Q: What surface of the target does this antibody Fv cover?

A: It covers a mostly helical face of the Yersinia flagellar protein LafD, with a hydrophobic strip flanked by charged residues, and reaches the acidic C-terminal tail. All structures and rankings here come from computation, and no affinity is measured.

Q: The target sequence is: MTILATAEALSSELESVSQSKDWPRLLLVDERVAHLLVSIAKQKVSSDSVQSLKLLQQSHQRAIQRCQAYQQVLKADMEQMRNRQEGISAYAATAIRAYHDMAQEEGR

The starting design is: VH: EVQLQQSGPELVKPGASVKISCKASGYTFLRYFMNWVKQSHGKSLEWIGNIYPLEDDISYNQKFKGKATLTVDKSSTTAYMELRSLTSEDSAVYYCTRSSRRRRTFDYWGQGTTLTVSS VL: DIVMTQSHKFMSTSVGDRVSITCKASQDILLFLAWYQQKPGQSPKLLIYSASTRHTGVPDRFTGSGSGTDFTFTISSVQAEDLAVYYCQQSLQFPLTFGGGTKLEIK

Backbone model:
Amino acid sequence: MTILATAEALSSELESVSQSKDWPRLLLVDERVAHLLVSIAKQKVSSDSVQSLKLLQQSHQRAIQRCQAYQQVLKADMEQMRNRQEGISAYAATAIRAYHDMAQEEGR
Amino acid sequence: EVQLQQSGPELVKPGASVKISCKASGYTFLRYFMNWVKQSHGKSLEWIGNIYPLEDDISYNQKFKGKATLTVDKSSTTAYMELRSLTSEDSAVYYCTRSSRRRRTFDYWGQGTTLTVSS
Amino acid sequence: DIVMTQSHKFMSTSVGDRVSITCKASQDILLFLAWYQQKPGQSPKLLIYSASTRHTGVPDRFTGSGSGTDFTFTISSVQAEDLAVYYCQQSLQFPLTFGGGTKLEIK
């Protein structure tokens, strides 16, 4: 599969998965994005691939924004959960992890 | 806290080999590239290559193929660079530095190891 | 290999001035551009990644802009401690490559 075809497939999947709020699946898709970027680093990138990489970058950013929007909802709910001493769901924890992994890196 | 601690200065004769170490701590060693960078006195920075420890994936700058050999010891979270067939052109400060797969920018640096090759 | 060019090797400025350092890539590198500061006797320090994103703990006076092939690093109000060499680096393709550096001198 070419760099162009892989970038287009990942862009589409990022949009679909983040729109449907399938956070566990989004983590898997993000791992494949990281792998593509390593492959790109090892190959000559033609000017023809630049546009598909731009679109991938945009789709990735929108996915982060969708995670962030959900995190804001959780922030409000976490105050209520704390007042009632309720735990955080596995689904919500996965969304927090997805935002953290996609937007930030270990360390600072 | 992320730390990269390099081995001390080296003074060696032409033709010899040297092995520089970089002990990493404070992060998941397997999940980041360890990179090596050369800085000759008064000159810019040159990327030598890197290794991704989880996959033993090694990439070299073509300029340094045959000169440098990169390895890791996963159990001690230590990266190594061996430089062989040393000449005066190899005299420089050598850094280890960490990067991620997505950004490939160097967010933490070792303190540098000065290598002096003299006749 | 992607060649990174910093056209000015030296720049002289005064405390409080605004200074801009330029970097040109030999091909389109999108936003895969970082800026480093190296003070005398120290290791390089990451200031900016992804062309314009400040690394954690970097003061607001340091900014980056540009995309594609033309990039600019700006210090909005130079401080005495900003005496350093500044390097750009492309992070798109191996070999990862640096500009030649721009030494900022403070009067």

How are residues named?

A: Numbering runs sequentially along each chain. Binder residues carry VH or VL, and unlabelled residues are the target's. Each variant is compared with the parent, the best design so far.

Q: What does VH R102T do?

A: This CDR-H3 arginine forms a salt bridge with D30 and lies against A34 and L37. The variant ranks worse. Threonine keeps the nonpolar contacts and reaches H60 and E106, but the pose shifts and the salt bridge disappears, a plausible cost in this setting.

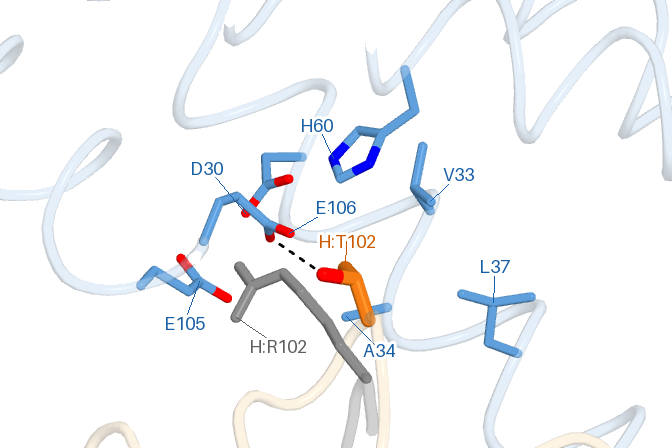
VH R102T near target D30, A34, L37 and H60, with the old side chain gray, the new one orange and target residues blue. Each close-up shows one of several predicted models, with close polar atoms joined by dashes; the discussion ignores those that don't recur across predictions.

Q: And VL F94Q, in CDR-L3?

A: The phenylalanine rests on A41 and K42, and its backbone hydrogen-bonds to that of A41. Predicted affinity holds steady. Glutamine loses K42 but keeps both interactions with A41, suggesting that the ring is dispensable.

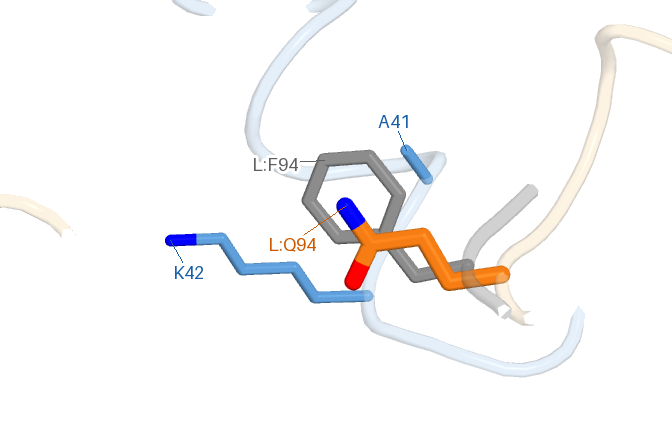
VL F94Q beside target A41 and K42.

Q: What about VL D28W/L92H?

A: The CDR-L1 aspartate only grazes V50, and the CDR-L3 leucine brushes I40 and A41. The pair is a far poorer predicted binder. No reliable complex emerges, so contacts cannot explain the drop or assign it to either replacement.

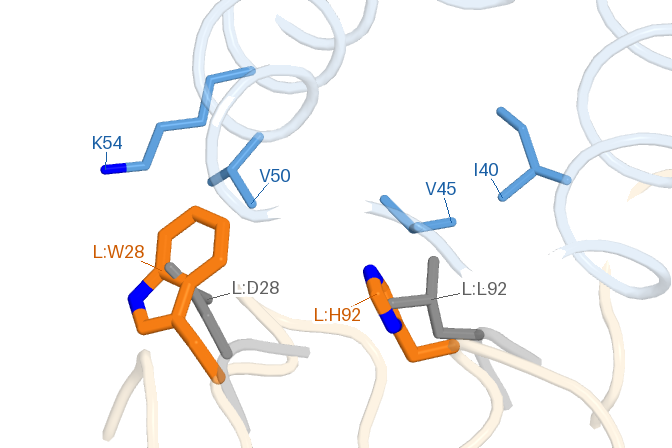
VL D28W/L92H laid onto the parent's pose, near target I40, V45 and V50.

Q: How does VH R104L with VL L92W fare?

A: The CDR-H3 arginine lies along L37 and A41 and hydrogen-bonds to the L37 backbone, while VL L92 skims I40 and A41. The ranking is essentially unchanged. In a shifted pose, tryptophan settles against I40, V45 and L53, but the new leucine hardly reaches A41. Gain and loss may cancel.

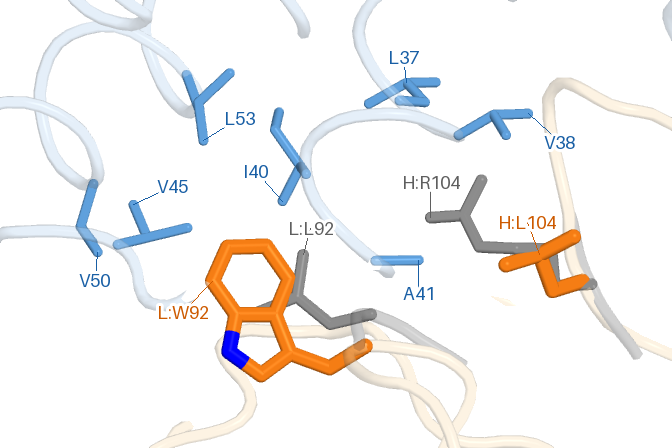
VH R104L and VL L92W among target L37, I40, A41, V45 and L53.

Q: What happens with VH D57I?

A: This CDR-H2 aspartate makes a salt bridge with K42. Predicted affinity decreases sharply, and the complex can no longer be modelled with confidence. Isoleucine cannot pair with a lysine's charge, so the bridge is probably an important anchor.

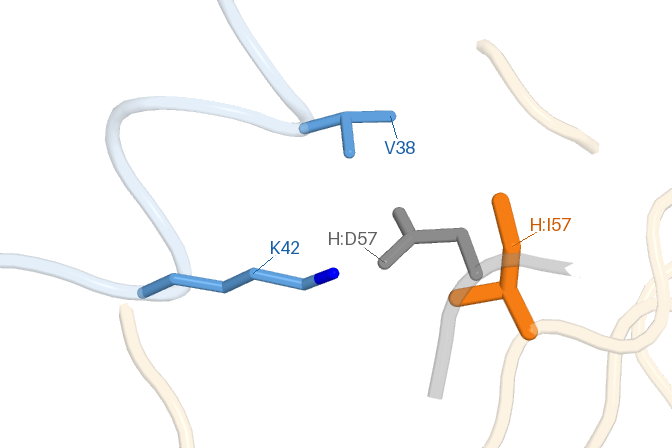
VH D57I near target V38 and K42.

Q: And VH R102T/R104K?

A: The first arginine pairs with D30 and touches A34 and L37; the second contacts L37 and A41. This variant outperforms the parent in silico and takes its place. The pose shifts, leaving threonine against V33, A34, L37 and H60, and lysine against A41. The VL L31 backbone gains a hydrogen bond to Q57, though VH R103 loses its bridge to E105.

Since VH R102T alone ranks worse, the lysine makes the difference in this background, perhaps by letting the loop settle more comfortably. Its effect without the threonine is unknown.

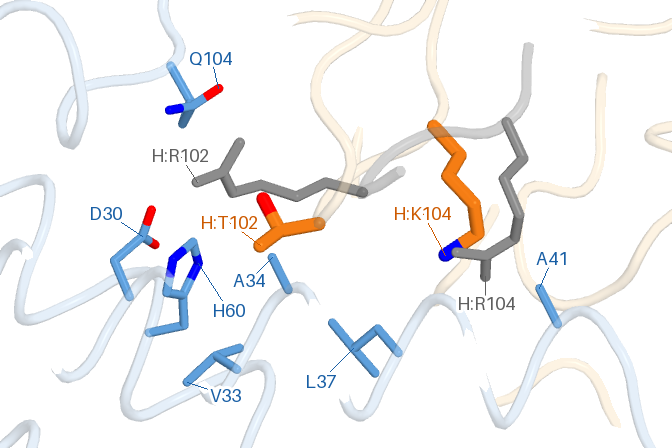
VH R102T/R104K near target V33, A34, L37, A41 and H60.

Q: What does VL T56R change?

A: In the parent, this CDR-L2 threonine has no lasting target contact. The replacement is expected neither to help nor to hurt. Arginine meets R108, a like-charged partner that probably offers little, while VL L30 loses touch with K54.

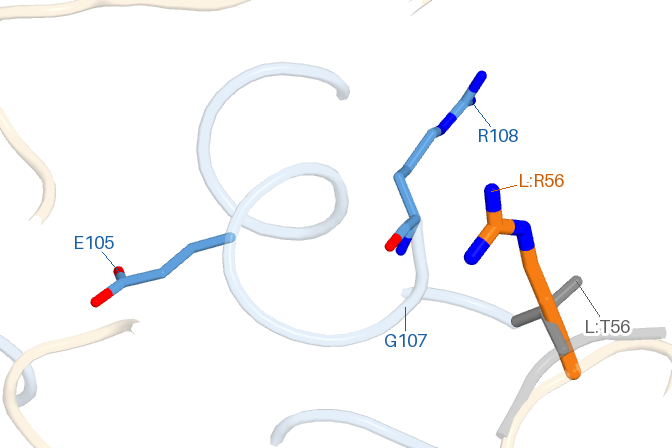
VL T56R near target E105, G107 and R108.

Q: What about VH G26P/Y108T?

A: The CDR-H1 glycine has no steady contact, and the CDR-H3 tyrosine just brushes G107. The variant ranks level with the parent. Neither new residue engages the target consistently, which fits positions at the edge of the site.

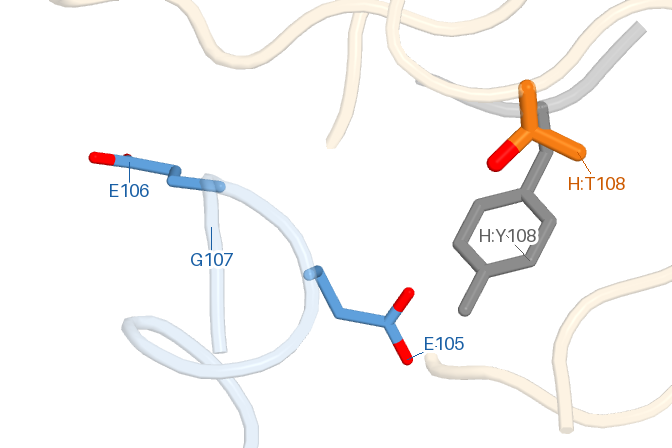
VH Y108T near target E105, E106 and G107.

Q: How about VH T102Y with VL T53H?

A: VH T102 sits against V33, A34, L37 and H60, while VL T53, in CDR-L2, grazes Q61. The combination underperforms in silico. Tyrosine keeps those neighbours, hydrogen-bonds to D30 and reaches E106, yet histidine finds no steady partner and the VL L31 bond to Q57 vanishes. The bulky ring may disturb the fit, but either replacement could be responsible.

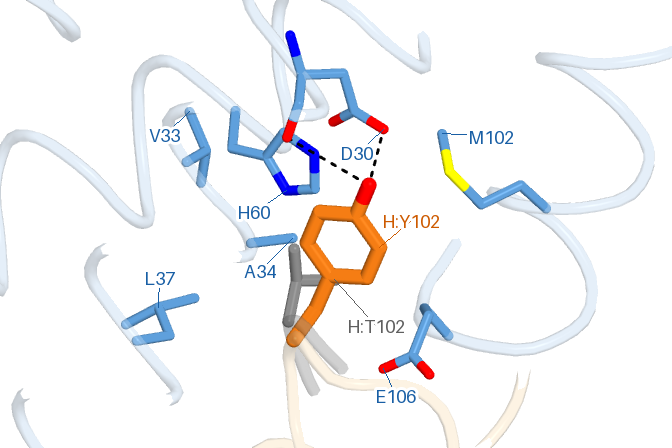
VH T102Y near target D30, V33, A34, L37 and H60.

Q: And VH S100T/R103S, both in CDR-H3?

A: The serine lightly touches E106, and the arginine forms a salt bridge with it. Predicted binding stays about the same. The pose shifts and neither new residue holds a contact, so this bridge to the tail seems to contribute little.

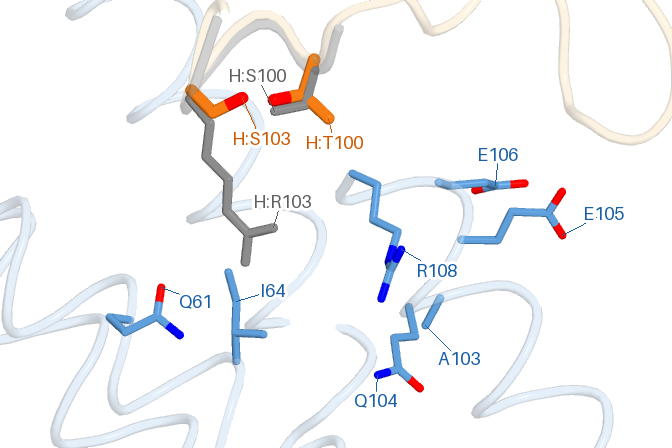
VH S100T/R103S near target Q104, E105 and E106.

Q: What comes of VL S50N?

A: This CDR-L2 serine makes only glancing contact with Q57. The ranking hardly moves. Asparagine hydrogen-bonds to Q57, and VH R98 and VH R103 engage E105. Such polar contacts may merely replace interactions with water.

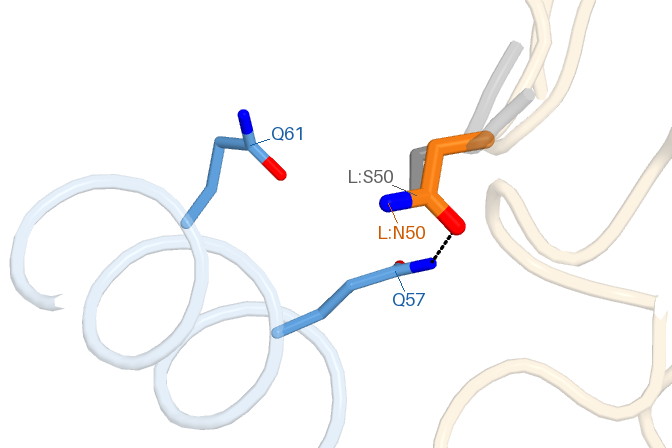
VL S50N beside target Q57 and Q61.

Q: What about reversing a charge with VH R98D?

A: The arginine, at the base of CDR-H3, skims E106 and G107. Predicted affinity is little changed. Aspartate forms a salt bridge with R108, which also meets VH Y32, VH D107 and VH Y108. The tail may be flexible enough to accommodate either charge.

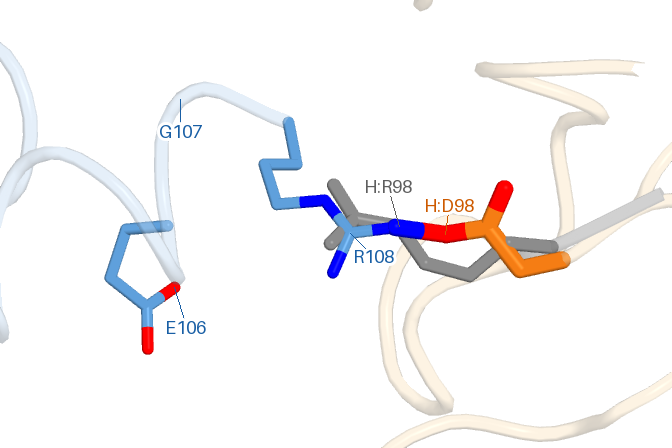
VH R98D near target E106, G107 and R108.

Q: And VL L30I?

A: This CDR-L1 leucine nestles against V50, L53 and K54. Predicted affinity increases, making this the new parent. Isoleucine keeps the same partners, and neighbouring VL L31 now touches K54 too. Branching nearer the backbone may seat the loop more snugly on this largely nonpolar patch.

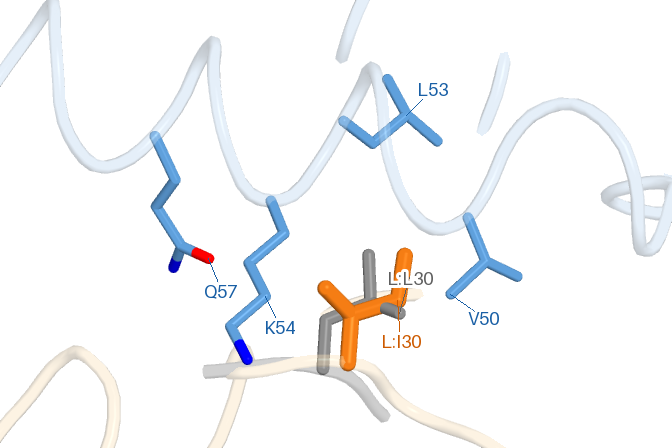
VL L30I against target V50, L53 and K54.

Q: What does VH S100N do?

A: In this parent, the serine is only just in reach of E105. The variant ranks about the same. Asparagine lies against E105 and hydrogen-bonds to it, but a bond to a probably mobile tail may be worth little.

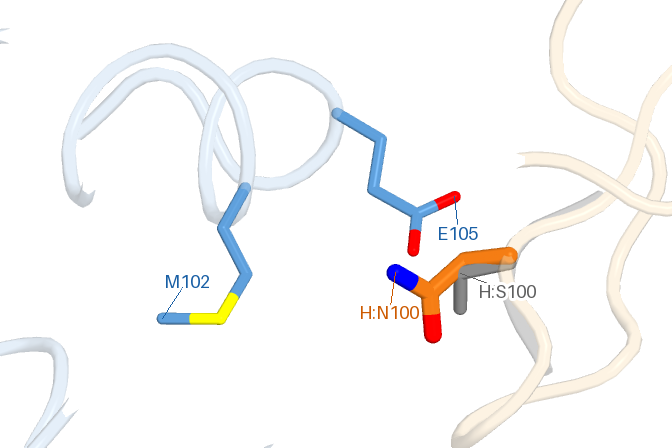
VH S100N near target M102 and E105.

Q: How does VH D107T with VL T53N fare?

A: The CDR-H3 aspartate grazes R108, and the CDR-L2 threonine brushes Q61. This pair is a better predicted binder and becomes the parent. VH T107 rests against Q104 and hydrogen-bonds to it, while VL N53 makes fuller contact with Q61. Neutral polar groups suit glutamines, and removing a negative charge near the acidic tail may also help. Neither replacement appears alone, so the credit cannot be divided.

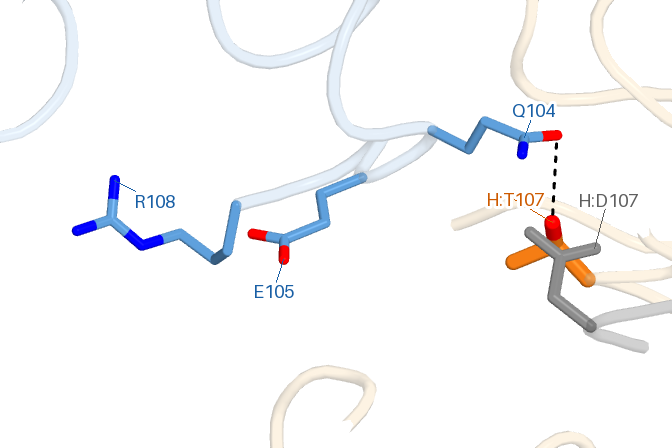
VH D107T near target Q104, E105 and R108.

Q: What about VH R101W with VL I30Y?

A: The CDR-H3 arginine forms a salt bridge with E31 and lies across A34 and V38; the isoleucine covers V50, L53 and K54. The variant ranks far worse and yields no trustworthy pose. Losing the bridge or crowding either site with a ring could explain it, but the effects cannot be separated.

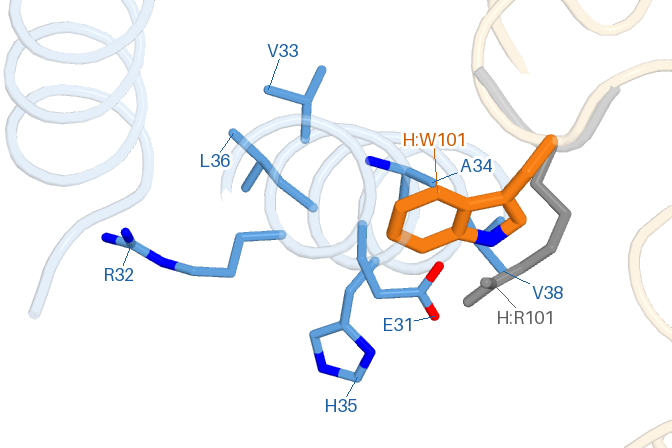
VH R101W laid onto the parent's pose, near target E31, A34 and V38.

Q: Which design is best overall?

A: The one carrying VH R102T/R104K/D107T and VL L30I/T53N. It is a far better predicted binder than the start, with a confidently modelled interface.

Its sequence is: VH: EVQLQQSGPELVKPGASVKISCKASGYTFLRYFMNWVKQSHGKSLEWIGNIYPLEDDISYNQKFKGKATLTVDKSSTTAYMELRSLTSEDSAVYYCTRSSRTRKTFTYWGQGTTLTVSS VL: DIVMTQSHKFMSTSVGDRVSITCKASQDIILFLAWYQQKPGQSPKLLIYSASNRHTGVPDRFTGSGSGTDFTFTISSVQAEDLAVYYCQQSLQFPLTFGGGTKLEIK

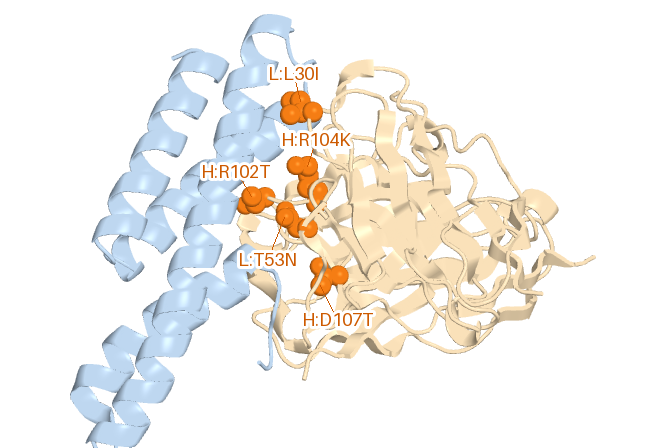
The final complex, with the target pale blue, the binder pale orange and side chains that differ from the start as orange spheres.

Q: So what does this target want from a binder?

A: The predictions favor complementary charges beside the hydrophobic strip: an acid at VH 57 facing K42 and, on less direct evidence, arginine at VH 101 facing E31. Along the strip they favor threonine at VH 102 together with lysine at VH 104, over L37 and A41, supported by VH F33 on V38 and VL F32 on L37. The patch of V50, L53 and K54 prefers isoleucine to leucine at VL 30. Neutral polar residues at VH 107 and VL 53, taken together, suit Q104 and Q61. VL 94 holds A41 through its backbone and tolerates glutamine.

The predictions argue against a hydrophobic residue at VH 57 and against threonine at VH 102 on its own. Large rings at VH 101, VH 102, VL 28 and VL 30 deserve caution, although each appears only in a paired variant. An added hydrogen bond or salt bridge, especially to the end of the tail, is not by itself expected to strengthen binding.